Student: Which surface of the target does the binder cover?

Tutor: A largely helical face of a DUF3310 domain-containing protein from Caudoviricetes, along with nearby loops and the C-terminal tail. Charged side chains lie there among hydrophobic patches. All the structures and binding effects we discuss are predictions from computed models, not measurements.

Student: The target sequence is: MTHDPVNHPDHYTSHPSGVECIEITRWLSFDVGNAVKYVWRAGLKEATEPAEDLGKARFYLLDMLGKLPSRNISPPPREAKHLLVRVITAESEQYGEDHPRVWFYRFIRDGMYPQALKELDEMLEDLGIGLEL

The starting binder, an antibody Fv, is: VH: QVQLVQSGAEVKKPGSSVKVSCKASGYLFKYYDIHWVRQAPGQGLEWIGYIEIYDGIIEYNQNFKDKATITADESTNTAYMELSSLRSEDTAFYFCARSYRALNYWGQGTTVTVSS VL: DIQLTQSPSSLSASVGDRVTMSCKSSQSLTDSQHGINLLAWYQQKPGKAPKLLIYWASILQSGVPSRFSGSGSGTDFTLTISSLQPEDIATYYCHQSYSGNTFGGGTKLEIK

Predicted complex (target, then binder):
């Protein structure tokens, strides 16, 4: 079904992988799902405020990590992992294998949330944003 | 921007102890590891140990297990390394470093001189 | 424990030369989960803290001149300076973080 882009921002439906953000985030906890959503938004070509979106993603990861030790936070279920592999592949082709966006999604897939936070912080540092809360 | 600022030079007698500080700024201290590295005069780099502040995990080089004690204080964003039972062989530069994929930010170094 | 052997221990070259130096590990440094080599290269000038040049064996750290490159995998790694500059006088260290943490003995680079 062809999407009508005239009146609809495509930041959730136009990812190069062909995956829709909701297909992944519906399987994730509130905090992890929002972190993925905002990193997703920040990376789309139509993104106008990527630093603000990355800051929102960071808020959600910090909220979760501030409440739970990382060993007590479940990795994404199999359904989300398979889709994240496709997202990682497309992100790698676009940004390169070593880019913080690519490693953010890999660490989310693997349930390595403190490491995902470090990649997100690197993206913010690359934009010149101070990270002291 | 990320900074690690270490405490000043120390001159100590054999048998005493010293505590070197490493104050971090420009990032979320809790979520990064701090490593400690020493360099004796004219010698190479030697890894002492590290602390994963978020999980409270501390690991030491076997050669420093009975010499060094690594701690961190989240309220002041400061990591510490204490050296006990100092000997002249402990005379060295001591560095702290933050890890992101590798040791990407380093403190300026602290000279510890142990002389009788 | 993983041992890193750097060679040569010292090296003298002219400005403009291509310079290579080696780091060999007593065991593989490849992380099988992600396929990355957990080896880094550092430059240290006298009286200064080390500076990160290369991480994961081959990835250039931000702000490091492109004349620096790293290669190798598993146990054998090489740092290359494609055209030596006067400011490259330093000692170079490799470092592994695969199991524990180990520095190599260093390669001291001098200009002829």
């Amino acid at each position: 079904m062809t999407h009508d882009p005239v009146n609809h921002p495509d930041h959730y439906t136009s990812h190069p992988s062909g995956v829709e953000c909701i297909e992944i985030t519906r399987w994730l906890s509130f905090d992890v799902g929002n972190a993925v959503k905002y990193v997703w938004r920040a990376g789309l070509k139509e993104a106008t405020e990527p630093a603000e979106d990355l800051g929102k993603a960071r808020f959600y990861l910090l909220d979760m990590l501030g409440k739970l030790p990382s060993r007590n936070i479940s990795p994404p279920p199999r359904e989300a992992k398979h889709l994240l592999v496709r997202v990682i592949t497309a992100e790698s082709e676009q940004y390169g294998e070593d880019h913080p966006r690519v490693w953010f999604y890999r660490f989310i897939r693997d349930g390595m949330y403190p490491q995902a936070l470090k990649e997100l912080d690197e993206m913010l540092e690359d934009l010149g944003i101070g990270l002291e809360l | 921007q990320v900074q690690l600022v270490q405490s000043g030079a120390e001159v100590k007698k054999p048998g005493s102890s010293v505590k070197v500080s490493c104050k971090a700024s420009g990032y979320l201290f809790k979520y990064y590891d701090i490593h400690w590295v020493r360099q004796a005069p004219g010698q190479g780099l030697e890894w002492i140990g590290y602390i994963e502040i978020y999980d409270g995990i501390i690991e030491y080089n076997q050669n420093f297990k009975d010499k060094a004690t690594i701690t961190a204080d989240e309220s002041t964003n400061t990591a510490y390394m204490e050296l006990s039972s100092l000997r002249s062989e402990d005379t060295a530069f001591y560095f702290c470093a933050r890890s992101y994929r590798a040791l990407n930010y380093w403190g300026q170094g602290t000279t510890v001189t142990v002389s009788s | 424990d993983i041992q890193l052997t750097q060679s040569p221990s010292s090296l003298s070259a002219s400005v403009g030369d291509r310079v290579t130096m080696s780091c060999k590990s007593s065991q593989s440094l490849t992380d099988s989960q992600h396929g990355i080599n957990l080896l880094a290269w550092y430059q240290q000038k006298p009286g200064k803290a080390p500076k990160l040049l290369i991480y994961w064996a081959s990835i250039l750290q931000s702000g490091v001149p492109s004349r620096f490159s790293g290669s190798g995998s598993g146990t054998d790694f090489t740092l290359t300076i494609s055209s030596l500059q006067p400011e490259d006088i330093a000692t170079y260290y490799c470092h592994q973080s695969y199991s524990g943490n180990t520095f190599g003995g260093g390669t001291k680079l001098e200009i002829k």

Where does it sit?

Tutor: Numbering runs sequentially along each chain, with no antibody scheme. Binder residues carry VH or VL, and the others are the target's. VH Leu28 and VH Tyr31 lie against Leu62, VH Tyr100 rests on the helix bearing Lys118 and Glu119, and VH Arg101 joins several VL residues around Trp103. Each mutant is compared with the parent, meaning the best design so far.

Student: Is the VH D55R mutant an improvement in binding?

Tutor: Yes, a predicted improvement, and it becomes the parent. In CDR-H2, VH Asp55 only grazes Ser70, and the arginine has no steady partner, so direct contacts don't explain the gain. Trading a negative charge for a positive one may suit a site with many acidic residues.

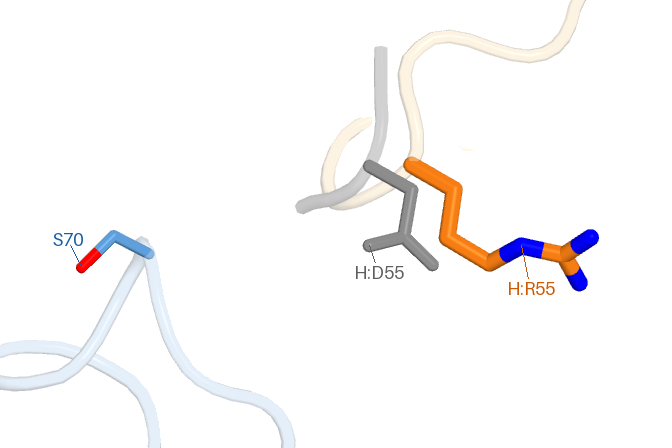
VH D55R near the target's Ser70, with the old side chain gray, the new one orange and target residues blue. Dashes in these pictures mark polar contacts in a single prediction; the description keeps to bonds found in a majority of the models.

Student: Is the interaction likely to be reinforced by VH Y31Q?

Tutor: No, it is predicted to be undermined. VH Tyr31, in CDR-H1, lies against Leu62, Leu65 and Leu117, whereas glutamine turns to Arg58 and Asp121. Salt bridges appear elsewhere, but VH Leu28 leaves Leu62 and VH Tyr32 loses Lys118 and Asp121. A polar amide is probably a poor cover for the leucine patch.

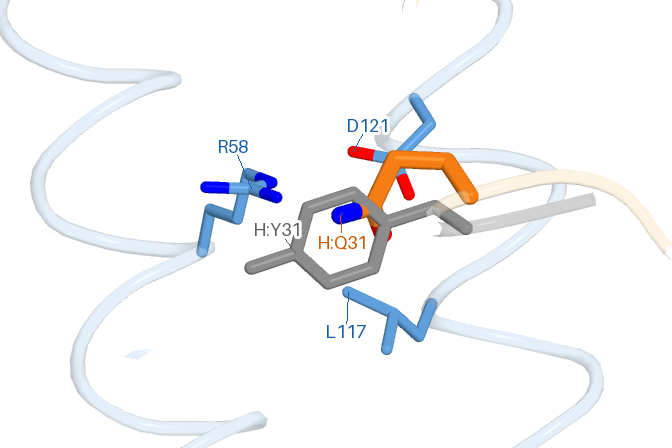
VH Y31Q with Arg58, Leu117 and Asp121, the old binder laid onto the new pose.

Student: Tell me how VH Y100L alters the interaction.

Tutor: The predicted interaction is greatly diminished. VH Tyr100, in CDR-H3, lies across Lys118, Glu119 and Glu122 and hydrogen-bonds to Glu119. Leucine's branched, greasy side chain may fit this charged surface badly, but the mutant cannot be placed reliably, so its contacts are unknown.

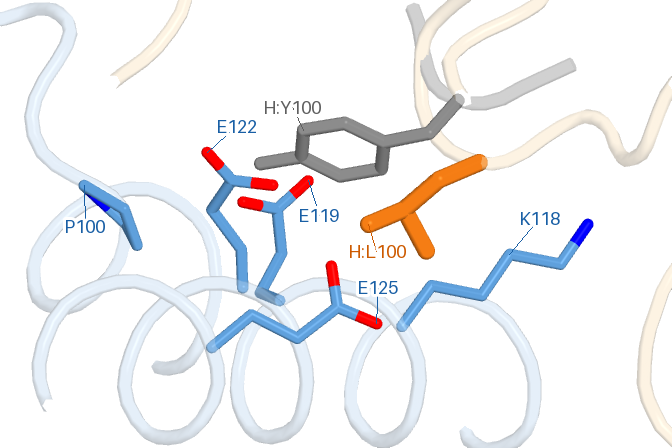
VH Y100L with Lys118, Glu119 and Glu122.

Student: What happens to binding if we go with VH Y100K?

Tutor: It is predicted to get much weaker, again with no trustworthy pose. Lysine looks like a natural partner for Glu119 and Glu122, but it gives up the ring and hydroxyl that meet them in the parent. Complementary charge alone is apparently not enough here.

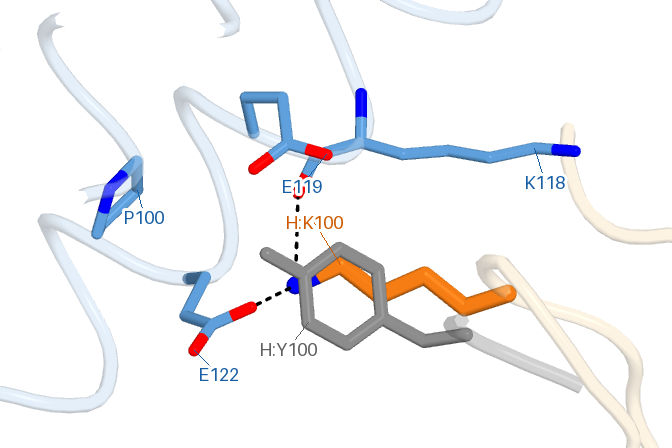
VH Y100K with the target's Pro100, Lys118, Glu119 and Glu122.

Student: If the VL W56L mutant were made, would it lose grip on the target?

Tutor: Yes, its grip is expected to loosen sharply. VL Trp56, in CDR-L2, rests against Trp103, and with leucine no dependable binding arrangement emerges. Both side chains are hydrophobic, which suggests that the broad aromatic face matters.

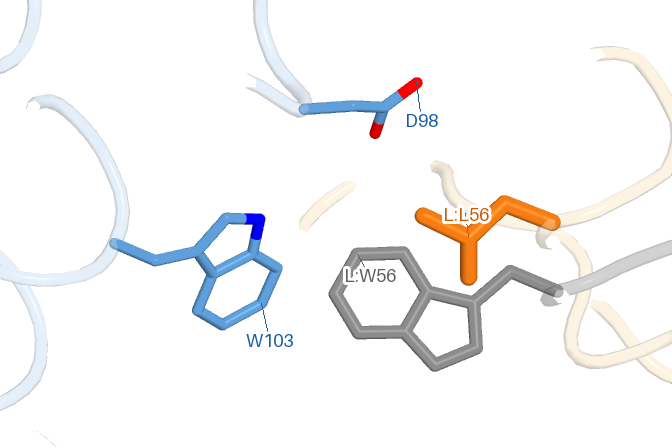
VL W56L with Asp98 and Trp103.

Student: Would VH Y27V + Y31R + Y100L + R101Y outcompete the parent?

Tutor: No, it is predicted to lose by a wide margin, and its pose is uncertain. In the parent, VH Arg101 leans on Trp103, forms a salt bridge with Glu119 and hydrogen-bonds to the Asp98 backbone. That arginine goes, as do the tyrosines on the leucine patch, on the charged helix and beside Leu131. VH Y100L is very damaging alone, so the cost of the other replacements is unclear.

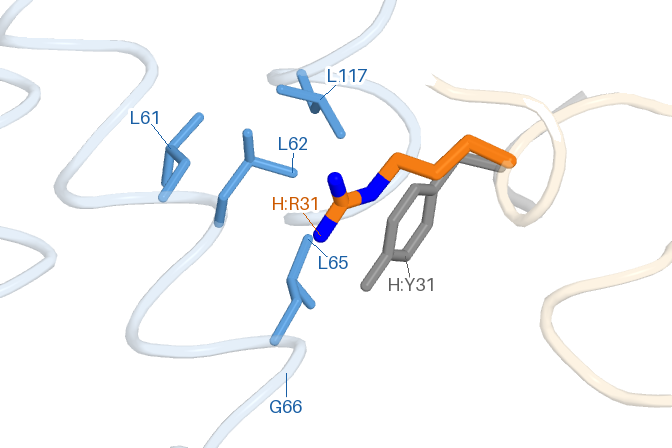
VH Y31R with Leu62, Leu65 and Leu117, the mutant laid onto the earlier design's pose.

Student: Does VH G26W + Y27L + Y32N + VL Q33W represent an improvement?

Tutor: No, a predicted regression. VH Trp26 spreads over Ile129, Gly130 and Leu131 in the tail, VH Leu27 meets Epsilon-free Glu132, and VL Trp33 meets Asp110, all from positions that had only glancing contact. However, VH Asn32 keeps neither the tyrosine's contact with Lys118 nor its hydrogen bond to Asp121. That loss may outweigh the additions, though it isn't tested separately.

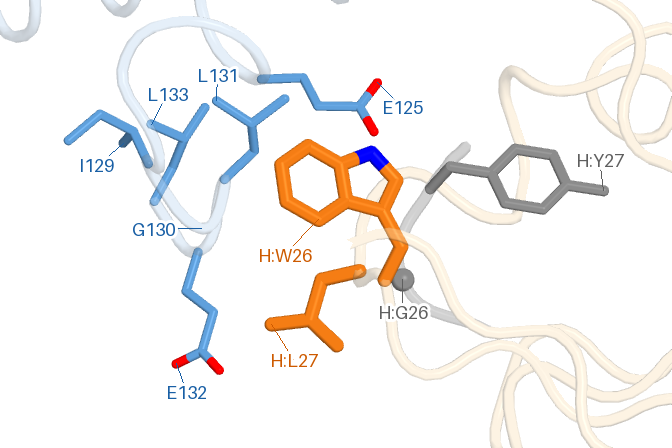
VH G26W + Y27L with Ile129, Gly130, Leu131 and Glu132.

Student: Is VH G26I + Y100S + VL Q33K + I59K likely to reinforce the interaction?

Tutor: No, it is expected to undermine it. VH Ile26 settles against Leu131 and VL Lys59 adds a salt bridge to Asp98, while VL Lys33 stays as peripheral as the glutamine. VH Ser100 retains Lys118 but loses Glu119 and Glu122. That is one possible cost, but the replacements come together and none can be singled out.

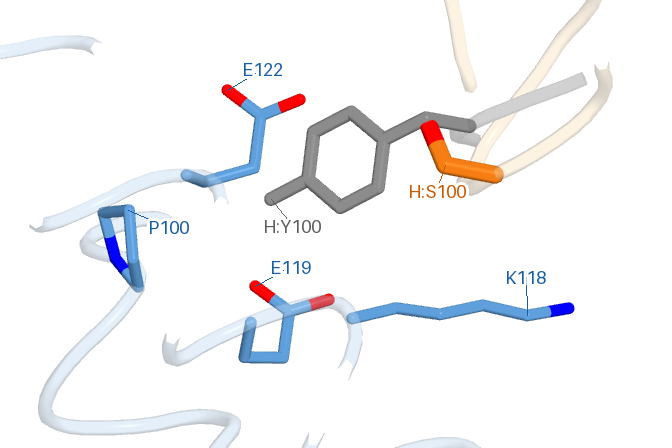
VH Y100S with Lys118, Glu119 and Glu122.

Student: How does VH Y31M + Y32I + Y54K + R101S alter the interaction?

Tutor: The computed interaction is severely diminished. The mutant removes tyrosines that meet the leucine patch, Asp121 and Pro114, plus the arginine linking Asp98, Trp103 and Glu119. Without a reliable pose, there is no telling what the new side chains do or which loss matters most.

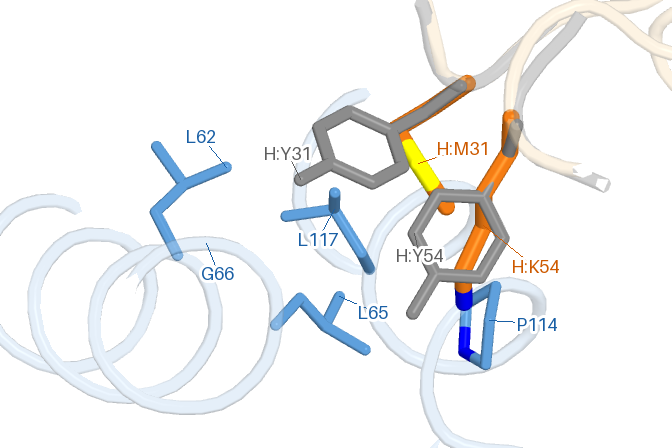
VH Y31M + Y54K with Leu62, Leu65, Pro114 and Leu117, the mutant laid onto the earlier design's pose.

Student: What happens to binding with VH L28M?

Tutor: Predicted binding gets weaker. Methionine keeps the leucine's contact with Leu62 and also reaches Leu133, so the contacts don't account for the decline. Its more flexible chain may cost more to hold in place.

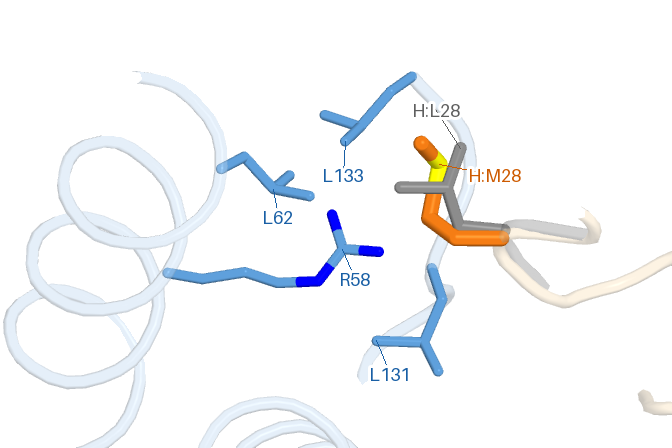
VH L28M with Arg58, Leu62, Leu131 and Leu133.

Student: Would VH Y27W + Y31G + Y54I + VL H34I lose grip on the target?

Tutor: No, its grip is predicted to tighten, and it becomes the parent. The binder shifts its pose. VH Gly31 vacates the leucine patch, while VH Ile54 covers Leu62 and Leu65 in place of the old tyrosine's contact with Pro114. In CDR-L1, VL His34 had touched Trp103 and hydrogen-bonded to Asp110; the isoleucine lies against Phe107, Asp110 and Met112. VH Trp27 only skims Glu125 and Gly130. Nearby, VH Leu28 leaves Leu62, and VH Tyr32 moves its hydrogen bonding from Asp121 to Glu122.

Perhaps VH Tyr31 is dispensable once another hydrophobic residue takes over its patch, but the gain belongs to the whole set.

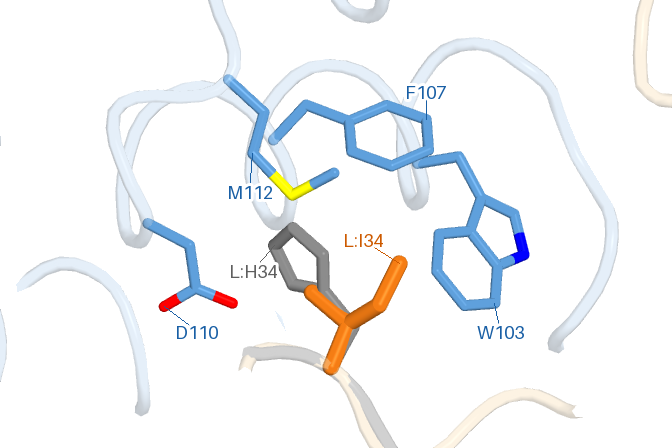
VL H34I with Trp103, Phe107, Asp110 and Met112, the old binder laid onto the new pose.

Student: Would VH G26S outcompete this parent?

Tutor: Yes, the prediction is that it would, so the serine is carried forward. Glycine merely brushes Gly130 and Leu131, whereas serine hydrogen-bonds to the Gly130 backbone. The binder's own backbone also gains hydrogen bonds, from VH Ser25 to the Glu132 backbone, VH Leu28 to Arg58 and VH Gly31 to Lys118, although VH Tyr32 lets go of Asp121 and Glu122. Serine is less flexible than glycine and may help settle CDR-H1 along the tail.

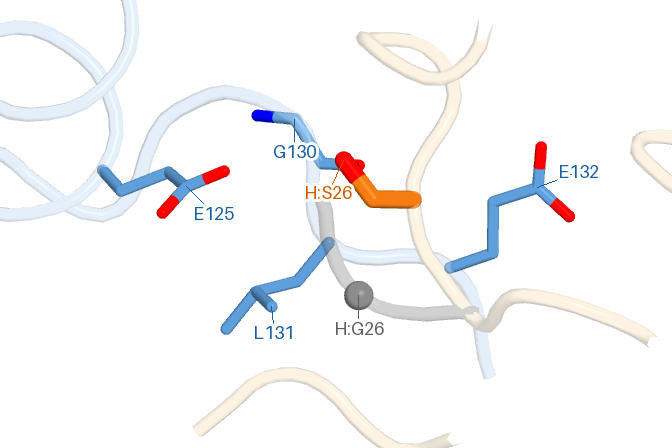
VH G26S with Gly130, Leu131 and Glu132, the old binder laid onto the new pose.

Student: Is VH R101K an improvement?

Tutor: No, it is modelled as a regression. Lysine preserves the salt bridge with Glu119 but loses Trp103 and the hydrogen bond to the Asp98 backbone, and VL Ile59 also parts from Asp98. Arginine's flat guanidinium group can lie against a ring while donating hydrogen bonds in several directions, which probably explains why charge alone falls short.

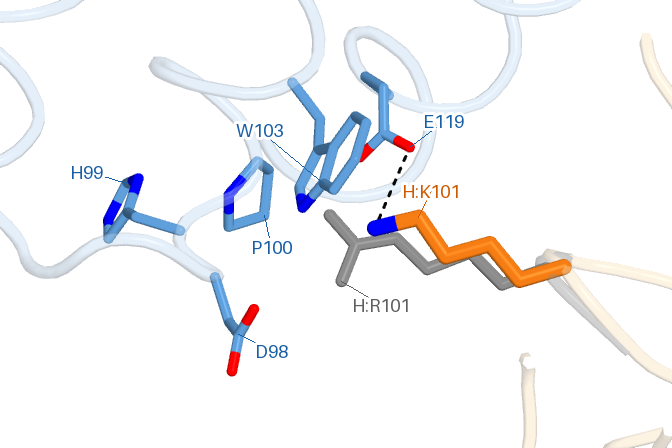
VH R101K with Asp98, Trp103 and Glu119.

Student: Is the interaction likely to be reinforced by VH Y100A?

Tutor: No, it is predicted to stay about as it is, and the parent keeps its tyrosine. Alanine gives up Glu119 and Glu122 and hardly reaches Lys118. Meanwhile VL Ile34 and VL Trp56 pick up Phe107, which may compensate, although VL Ile59 loses Asp98. So the ring isn't essential in this parent. Leucine and lysine may have fared badly because they fit worse than a small side chain, or because the earlier parent relied more on the tyrosine.

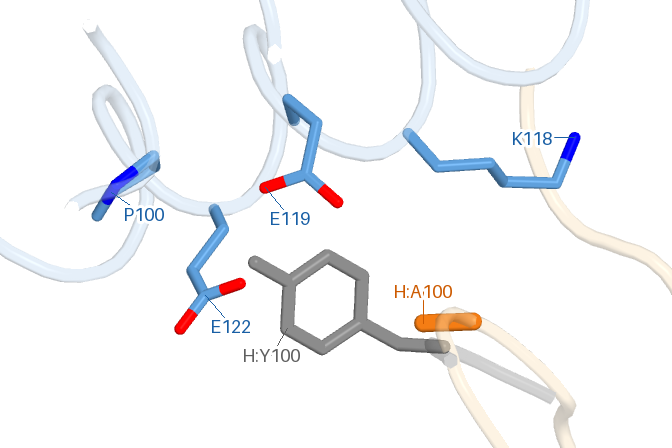
VH Y100A with Lys118, Glu119 and Glu122.

Student: Tell me how VH S26G + L28E + Y32H + Y100V alters the interaction.

Tutor: The modelled interaction is greatly diminished. VH Gly26 loses the serine's hydrogen bond, and the neighbouring backbone pairing with Gly130 and Glu132 disappears. VH Leu28 had nestled among Arg58, Asp121, Leu124, Glu125 and Gly130; glutamate offers only a salt bridge to Arg58. VH His32 gains Asp121, while VH Val100 loses Glu119. Release of the tail is a plausible cause, though no single replacement can be blamed.

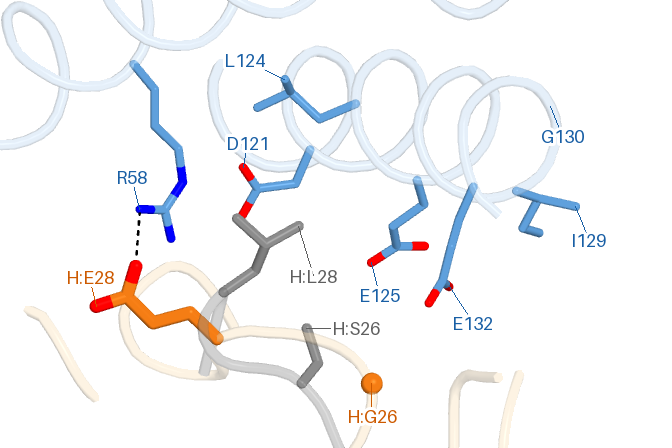
VH S26G + L28E with Arg58, Leu124, Gly130 and Glu132.

Student: What happens to binding if we go with VH L28R?

Tutor: It is predicted to get far weaker. Arginine still touches Leu124 and Glu125, adding a salt bridge to Glu125 and a hydrogen bond to the Ile129 backbone. But the leucine's contacts with Arg58, Asp121 and Gly130 go, as do the hydrogen bonds from VH Ser25, VH Ser26 and VH Trp27 to the tail. The longer, charged side chain seems to pull the loop out of alignment.

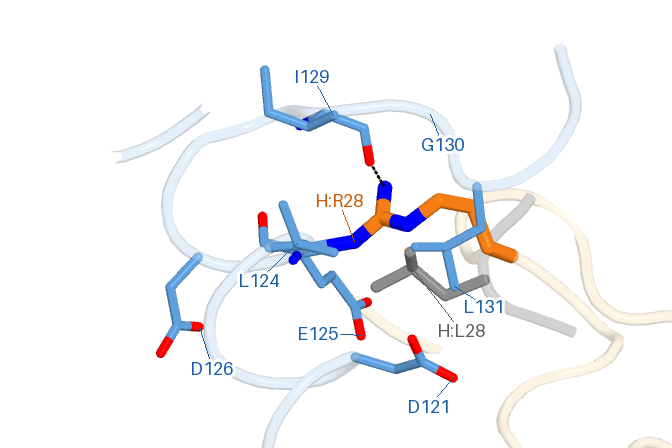
VH L28R with Leu124, Glu125, Ile129 and Gly130, the old binder laid onto the new pose.

Student: Which design comes out best overall?

Tutor: The one carrying VH G26S + Y27W + Y31G + Y54I + D55R + VL H34I. It is predicted to bind far better than the start, with a confidently modelled interface. Its sequence is: VH: QVQLVQSGAEVKKPGSSVKVSCKASSWLFKGYDIHWVRQAPGQGLEWIGYIEIIRGIIEYNQNFKDKATITADESTNTAYMELSSLRSEDTAFYFCARSYRALNYWGQGTTVTVSS VL: DIQLTQSPSSLSASVGDRVTMSCKSSQSLTDSQIGINLLAWYQQKPGKAPKLLIYWASILQSGVPSRFSGSGSGTDFTLTISSLQPEDIATYYCHQSYSGNTFGGGTKLEIK

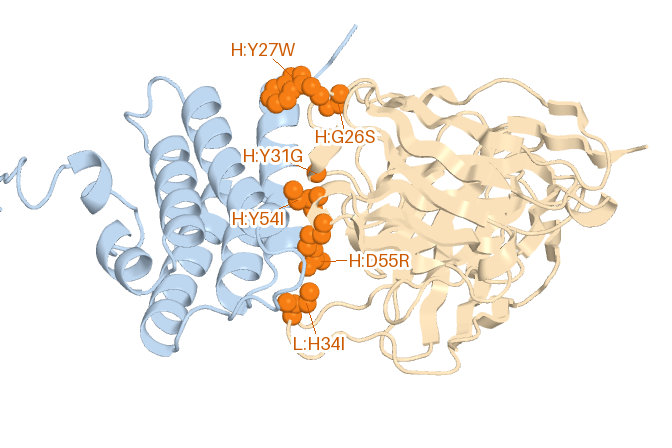
The whole final complex, with the target pale blue, the binder pale orange and side chains that differ from the start as orange spheres.

Student: So what does this target want from a binder?

Tutor: The predictions favor a CDR-H1 that hydrogen-bonds along the tail, with a small polar serine at VH 26 and leucine at VH 28. They favor hydrophobic cover for Leu62 and Leu65, supplied here by VH Ile54, and arginine over aspartate at VH 55. Around Trp103, they favor a broad aromatic ring at VL 56 and arginine at VH 101, which also reaches Asp98 and Glu119. VH Asp33 and VH Arg98 form salt bridges with Lys118 and Glu125, though neither is tested by replacement.

Tyrosine suits VH 100, and alanine does about as well in the final design. The predictions argue against leucine or lysine there, methionine or arginine at VH 28, lysine at VH 101 and leucine at VL 56, and against gaining a salt bridge at the expense of the hydrogen bonds to the tail.